# Side-chain chemistry of a minibinder for SUFU

An exposed β-strand edge offers a binder backbone hydrogen bonds, but water can supply those too, so the binder must also suit the surrounding mixture of nonpolar and charged groups. This is the problem posed by a site on Suppressor of fused protein (SUFU) from Actinomycetes, where a strand lies beside loops and a helical surface. The starting design is a 67-residue minibinder with two helices and a strand. All structures and outcomes here are computed rather than measured, so every statement about binding is a prediction.

Target sequence: MSPDEILTLVEQSYRAYFEAEPARASVSFLGVEPMDVLRFEGLAEVVNYVSLGMARRPMTGGDELVVAEDGPRAELVMQCRGDGGDLWRQLAVLASAPVVEGLVYSAGSRIDLETPLASGSRCTGAIVVAAELARLDFDGGAVEFLRLLPATANELAWARVHGSDALTERWNLQGVDLLDLGRPGAKLD

Starting binder: MEMKFIKDKKEWEELEKEFDKELEDFEKLLKKLGVTDEKELEILVNAYFRYLIEKYKLFYIFNSLDN

Predicted starting complex, target first:
């Protein structure tokens, strides 16, 4: 199945899941195929931002010698309450990172962007978890949908020591509003 | 990762040509130096590709969600 056919199936999955017409941005790093970001407006002022283009290629680690054709493919999803502003730019950067930096995302991965995820956000990265969208199987591979949960630099540093699962458990126990990009960090003592 | 966003199409096209030429010239150099094994060539070309991306750090916006 060609990369364009894979991305067509991914977009169909998004449209079926969100049941809405998206707005679209298109960007690219120099030398890399285009990356789209789709924005789906949901209920209760929730807005969803999703990548479309990351699954064009399997992810390959920076220390791997050759790209494995049957390697993992994914797309990134995020959500926030209200307009995410320039969040879509950072999502495009993160979705390009597998090609640009040789990163491999999976559930439990920690992302440190070192800059705000969006203007005014106290979050400078994310924890990666499995998204609610079903895995997309195709002849020769599959696409996983990965959700990014915004995190502050202190939370990411803490999770580096204690694990991503421990951080998400603390968020749950403290009732942290993960949709609020402007939120303060959780208590970590 | 800090990067520069390019909006001017002509500037972008010129940068794309420069990038493609550097990569093509490197591959030609490797072949002149006797690197003919496809796996070995792919490794070296991919390493140079990542170097070029890091050198340029350029992001082009074809269509925006900015208001």
């Amino acid at each position: 199945m060609s990369p364009d056919e894979i991305l067509t199936l991914v977009e169909q999955s998004y449209r079926a899941y969100f049941e809405a017409e998206p707005a679209r941005a298109s960007v690219s790093f120099l030398g890399v195929e285009p990356m789209d970001v789709l924005r789906f407006e949901g209920l209760a002022e929730v807005v969803n931002y999703v990548s479309l283009g990351m699954a064009r290629r399997p992810m390959t680690g920076g220390d791997e010698l050759v790209v494995a054709e049957d390697g993992p493919r994914a797309e990134l999803v995020m959500q926030c309450r209200g307009d995410g502003g320039d969040l879509w730019r950072q999502l495009a950067v993160l979705a390009s990172a597998p090609v640009v930096e040789g990163l491999v995302y999976s559930a439990g991965s920690r992302i440190d962007l070192e800059t705000p995820l969006a203007s005014g956000s106290r979050c400078t990265g994310a924890i990666v978890v499995a998204a609610e969208l079903a895995r997309l199987d195709f002849d020769g591979g599959a696409v996983e949908f990965l959700r990014l949960l915004p995190a502050t630099a202190n939370e990411l540093a803490w999770a580096r020591v204690h694990g991503s699962d421990a951080l998400t458990e603390r968020w749950n126990l403290q009732g942290v509003d993960l949709l609020d990009l402007g939120r303060p960090g959780a208590k970590l003592d | 990762m800090e990067m520069k966003f390019i909006k001017d199409k002509k500037e972008w096209e010129e940068l794309e040509k420069e990038f493609d030429k550097e990569l093509e010239d490197f591959e030609k150099l490797l072949k002149k130096l006797g690197v003919t094994d496809e796996k070995e060539l792919e490794i070296l070309v991919n390493a140079y590709f990542r170097y070029l991306i890091e050198k340029y750090k350029l992001f082009y916006i074809f269509n925006s969600l900015d208001n």

Each trial modifies the current lead, initially the starting binder, and is judged against it. Target residues are introduced with the name SUFU, and all others belong to the binder.

1. W12→Q replaces a tryptophan in the first helix that rests against SUFU F29 and L30. The substitution is predicted to be harmful and is dropped. The variant cannot be placed reliably on the target, so its contacts are unknown. A small polar amide is probably a poor replacement for a broad ring against these nonpolar residues.

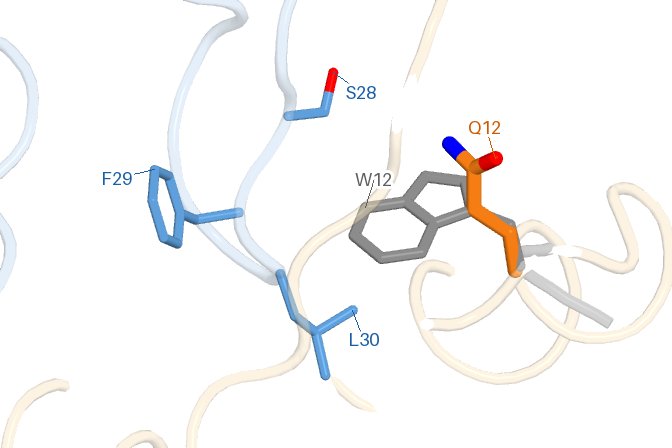
W12→Q beside SUFU S28, F29 and L30, with the old side chain gray, the new one orange and target residues blue. Only one of the repeated predictions is pictured each time, with dashes for its possible hydrogen bonds; some don't hold up in repeat predictions, and the text doesn't count them.

2. M1→N/L65→Y alters both ends of the binder. M1 touches SUFU F29, V93, V100 and E101, while L65 sits among SUFU A23, R24, A25, R39 and W88. The pair is predicted to be harmless but brings no gain, so the current lead stands. N1 has no steady partner, whereas Y65 keeps the leucine's neighbors, reaches SUFU Y49 and hydrogen-bonds to the backbone of SUFU V37. A loss and a gain may cancel, or both may be unimportant.

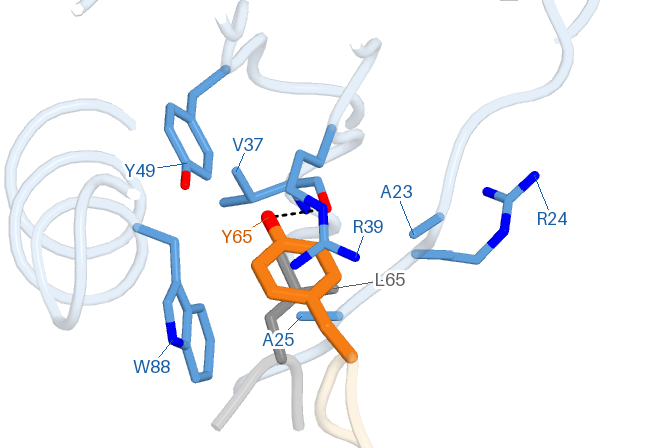
L65→Y among SUFU A23, R24, A25, V37, R39, Y49 and W88.

3. L15→M/F19→G changes two first-helix residues that contact SUFU L30, with F19 also meeting SUFU G31. This combination is predicted to be harmful and is set aside. No dependable bound structure emerges. Glycine removes the ring and tends to destabilize helices, which makes it the likelier cause, although the two substitutions are not separated.

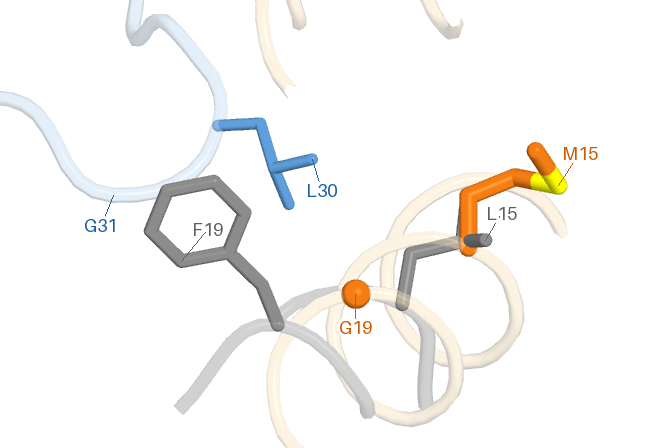
L15→M and F19→G near SUFU L30 and G31.

4. W12→L/E42→D exchanges the tryptophan on SUFU F29 and L30 and shortens a second-helix glutamate that grazes SUFU V66. The result is predicted to be severely harmful, and neither substitution is kept. Again the binder's placement is uncertain. Together with trial 1, this suggests that position 12 needs size as well as nonpolar character, though D42 may contribute.

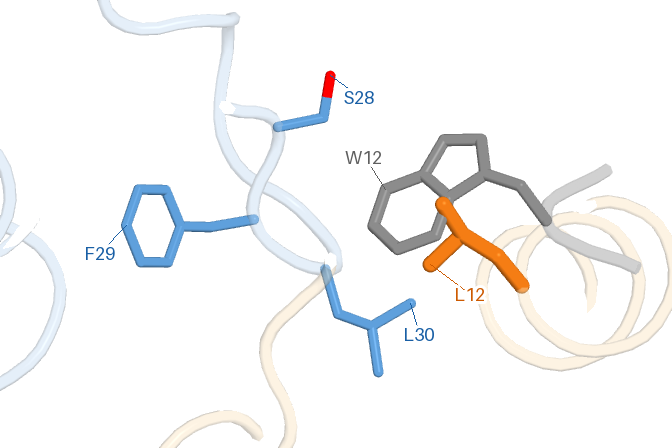
W12→L beside SUFU S28, F29 and L30.

5. F62→D changes a strand residue that pairs with the backbone of SUFU S26 and lays its ring over SUFU S26, V27 and S28. It is predicted to be helpful, and the variant becomes the current lead. D62 preserves the pairing and adds a hydrogen bond to SUFU S28. The serine hydroxyls on this face of the strand probably suit a small hydrogen-bond acceptor better than a phenyl ring.

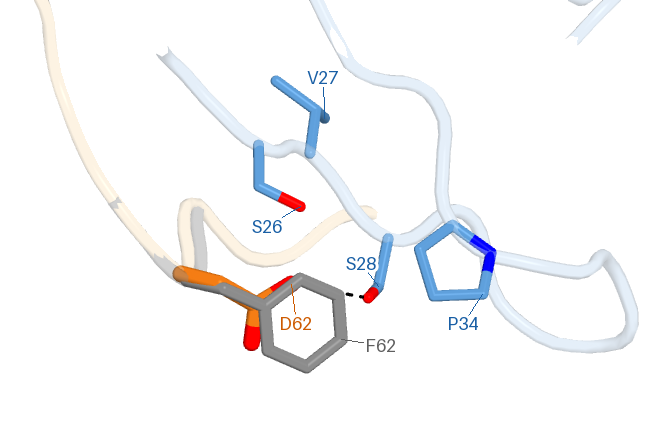
F62→D with SUFU S26, V27, S28 and P34.

6. F59→M/N63→F alters two strand positions. F59 lies against SUFU V27 and F29, while N63 hydrogen-bonds to the backbones of SUFU R24 and S26. The pair is predicted to be harmful and is discarded. M59 reaches further, to SUFU S28, A92 and V93, but F63 gives up the bond to SUFU R24, and L58 loses its backbone pairing with SUFU L30. The lost hydrogen bonds may outweigh the added packing, though neither substitution can be blamed alone.

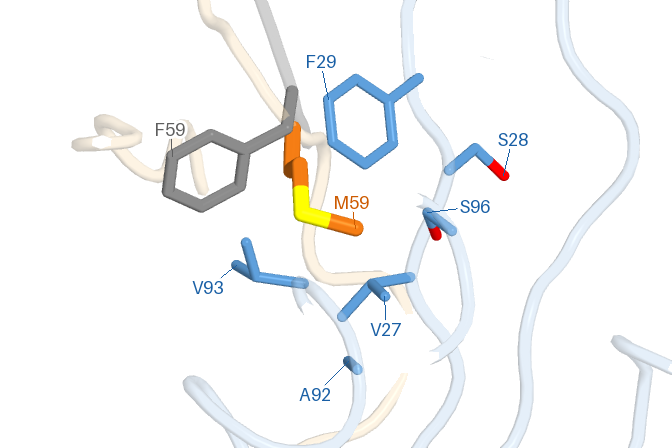
F59→M among SUFU V27, S28, F29, A92, V93 and S96.

7. E54→R reverses the charge of a second-helix residue with no lasting target contact. The substitution is predicted to be helpful and joins D62 in the current lead. R54 hydrogen-bonds to the backbones of SUFU G62 and V99 and leans on SUFU V100. Arginine can donate hydrogen bonds to carbonyl oxygens, as glutamate cannot, and the resulting bridge between a target loop and helix probably explains the gain.

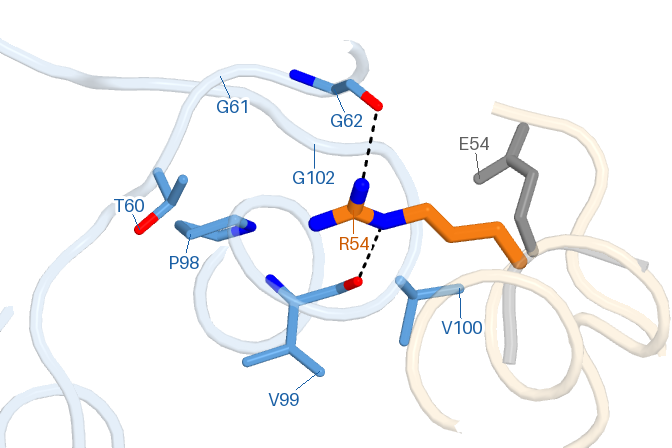
E54→R near SUFU G62, V99 and V100, with the old binder overlaid on the new pose.

8. Y60→F removes the hydroxyl from a strand residue whose backbone pairs with SUFU S28. The change is predicted to be harmless, but offers no advantage and is not retained. F60 makes the same pairing, so the hydroxyl appears dispensable.

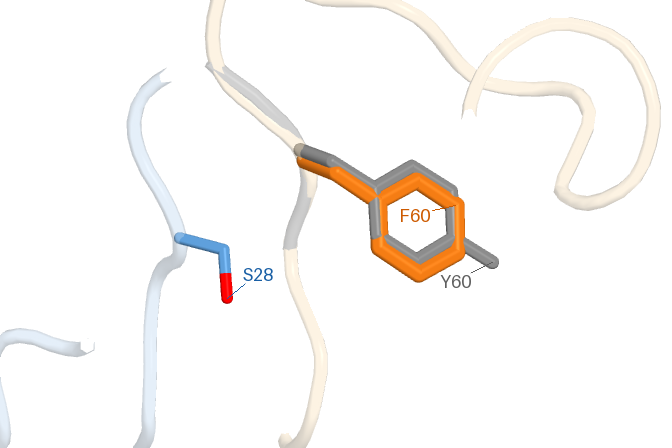
Y60→F opposite SUFU S28.

9. A47→G removes a second-helix methyl group that brushes SUFU L65. This too is predicted to be harmless, leaving the current lead unchanged. G47 keeps the same marginal contact, which suggests that the position contributes little and that the helix tolerates some added flexibility here.

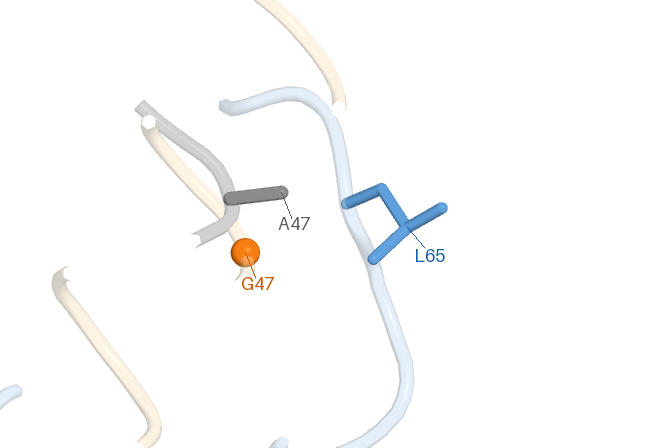
A47→G near SUFU L65.

10. F19→L puts a branched aliphatic side chain in place of the ring covering SUFU L30 and G31. It is predicted to be very harmful, and F19 stays. L19 still touches SUFU L30 but no longer reaches SUFU G31, and I53 parts from SUFU V100. Glycine leaves its backbone exposed, and a flat ring probably covers that surface better than leucine, an inference consistent with trial 3.

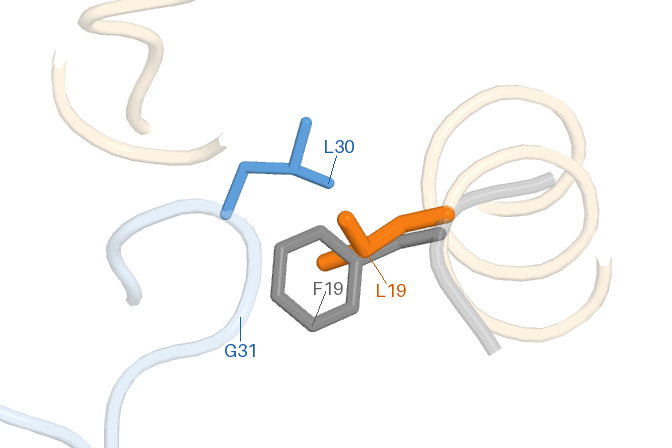
F19→L beside SUFU L30 and G31.

11. L65→D introduces a carboxylate where leucine nestles among SUFU A23, R24, A25, R39 and W88. The substitution is predicted to be severely harmful and is rejected. Despite the nearby arginines, D65 finds no stable contact, and D62 loses its pairing with SUFU S26. This pocket seems to favor nonpolar bulk, and leaving it empty may loosen the adjoining strand.

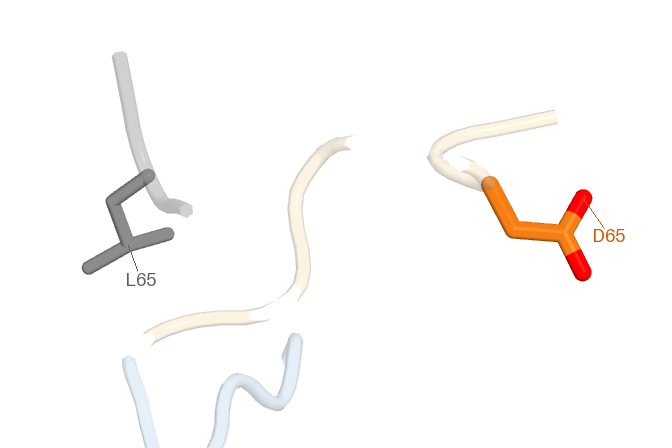
L65→D with the old binder overlaid on the new pose and no target residue near enough to draw.

12. K57→E reverses a charge in the loop before the strand, where lysine lies against SUFU V100 and forms a salt bridge with SUFU E101. The reversal is predicted to be strongly harmful, so K57 remains. E57 disengages from the target, and M1 loses contact with SUFU L94, A97 and E101. The likely cause is that repulsion between glutamates replaces an attraction.

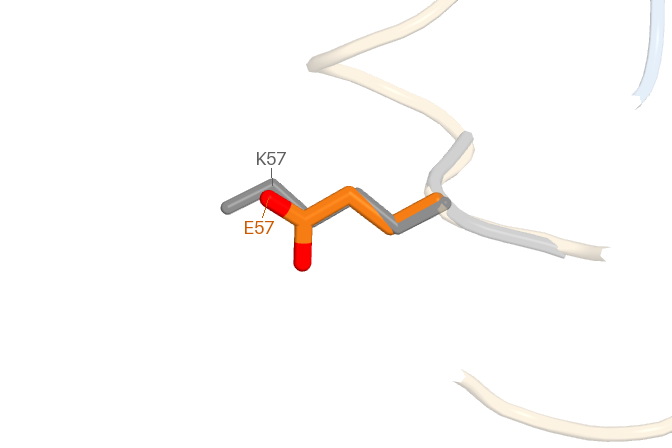
K57→E with the old binder superimposed on the new pose and no target residue within drawing range.

13. E2→N/Y60→L changes a residue that skims SUFU E101 and the tyrosine paired with SUFU S28. Together they are predicted to be very harmful, and both are dropped. N2 has no steady contact, L60 keeps the backbone pairing, and some packing is lost elsewhere, including that of M3 on SUFU F29. These contacts do not readily explain so large an effect. Leucine may support the strand less well than tyrosine or phenylalanine, but it is not tested alone.

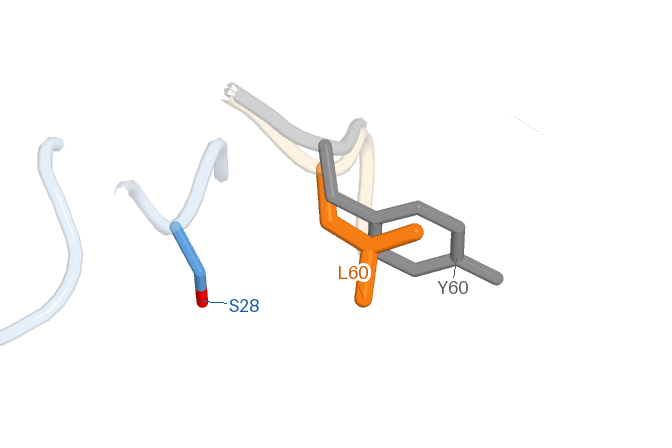
Y60→L opposite SUFU S28.

14. I61→D replaces a strand isoleucine that touches SUFU W88 and R89. The substitution is predicted to be severely harmful and is not kept. D61 forms a salt bridge with SUFU R89 and contacts SUFU V27 and W88, yet neighboring D62 loses its hydrogen bonds to the backbones of SUFU S26 and S28. The ion pair apparently cannot repay the cost of partly burying a charge and removing a strand-favoring side chain.

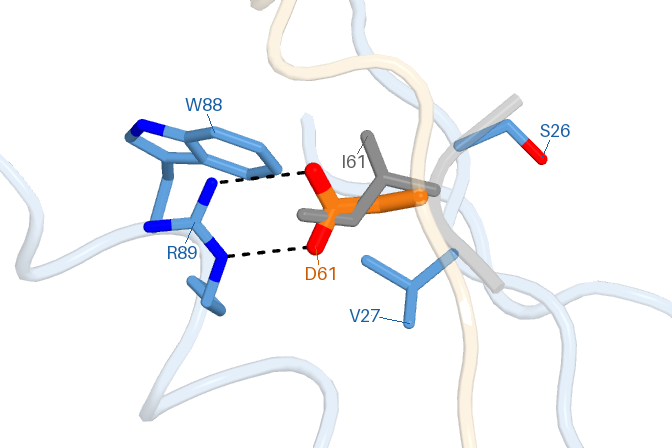
I61→D among SUFU S26, V27, W88 and R89.

15. F49→K/L65→I replaces a second-helix ring on SUFU G31 and the leucine held by SUFU A23, R24, A25, R39 and W88. The pair is predicted to be helpful, and both enter the current lead. K49 only grazes SUFU G31, I65 occupies the same pocket, and D66 trades its contacts with SUFU W88 for a salt bridge to SUFU R39. The gain could come from this rearranged tail or from a more polar position 49, and the trial does not distinguish them.

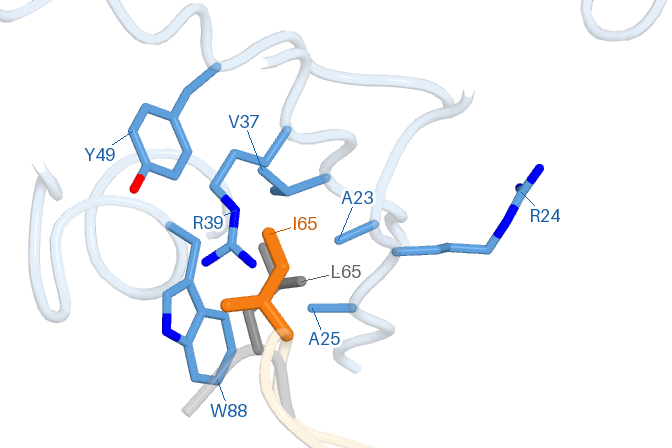
L65→I among SUFU A23, R24, A25, V37, R39, Y49 and W88.

16. W12→L/S64→E changes the tryptophan, now spanning SUFU S28, F29 and L30, and a tail serine beside SUFU W88. The combination is predicted to be strongly harmful and is discarded. E64 still meets SUFU W88, but L12 makes no sustained contact. Although never tested alone, W12→L appears in two large setbacks, which points to the missing ring as the probable cause.

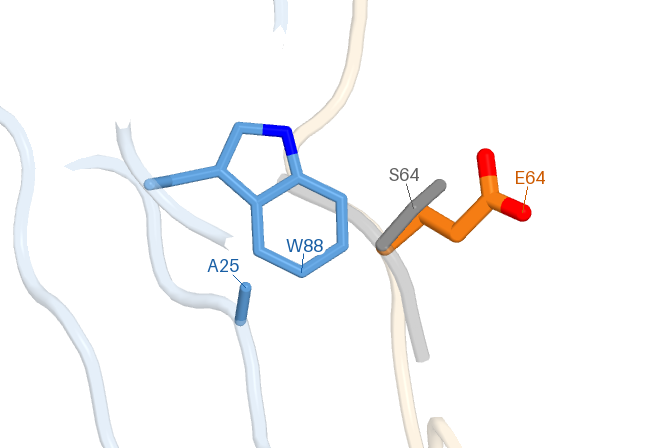
S64→E near SUFU A25 and W88.

17. S64→P places proline at the same tail position against SUFU W88. It is predicted to be harmless, with no gain to displace the current lead. P64 keeps that contact, while N63 loses its hydrogen bond to SUFU R24 and its packing on SUFU A25. Either proline's rigidity compensates or those contacts matter little, which cautions against blaming trial 6 on that bond alone.

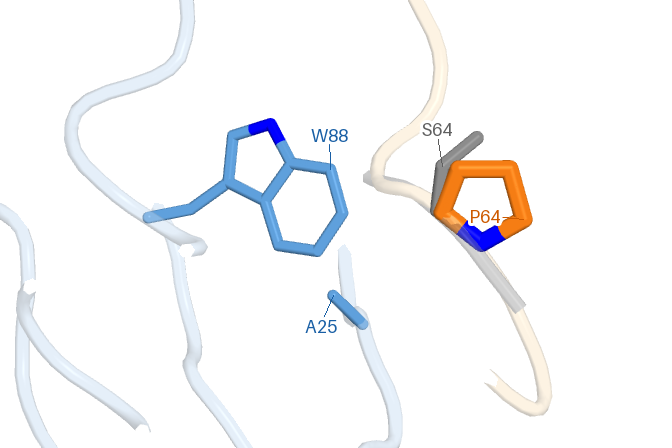
S64→P near SUFU A25 and W88.

The best design is the variant from trial 15. It carries F49→K/E54→R/F62→D/L65→I and is predicted to bind far better than the starting binder, with a confidently modeled interface.

Final sequence: MEMKFIKDKKEWEELEKEFDKELEDFEKLLKKLGVTDEKELEILVNAYKRYLIRKYKLFYIDNSIDN

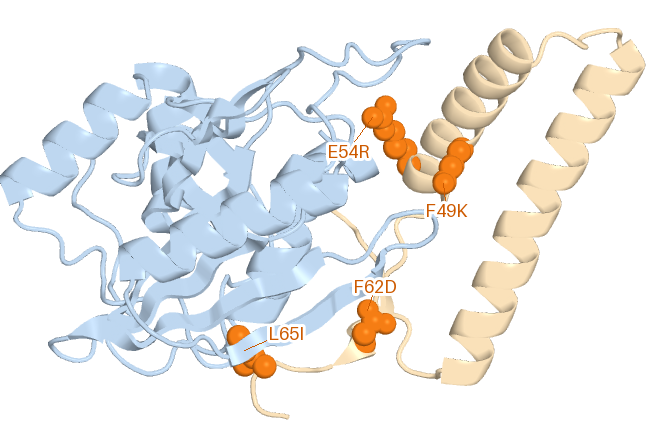
The whole final complex, with SUFU pale blue, the binder pale orange and side chains that differ from the start as orange spheres.

The predictions favor a binder whose residues 58 to 63 pair with the backbone of SUFU S26 to L30, with nonpolar support at both ends. At one end, the large aromatic residues W12 and F19 cover SUFU F29 to G31. At the other, I61 meets SUFU W88, and position 65 fills the adjacent pocket with isoleucine, leucine or possibly tyrosine. Charged residues are favored where they have suitable partners: D62 at the target's serines, R54 at the backbones of SUFU G62 and V99, and K57 at SUFU E101.

Glycine at 47, phenylalanine at 60 and proline at 64 appear tolerated. The predictions disfavor smaller side chains at 12 and 19, acidic ones at 57, 61 and 65, and new side-chain contacts that come at the expense of backbone pairing.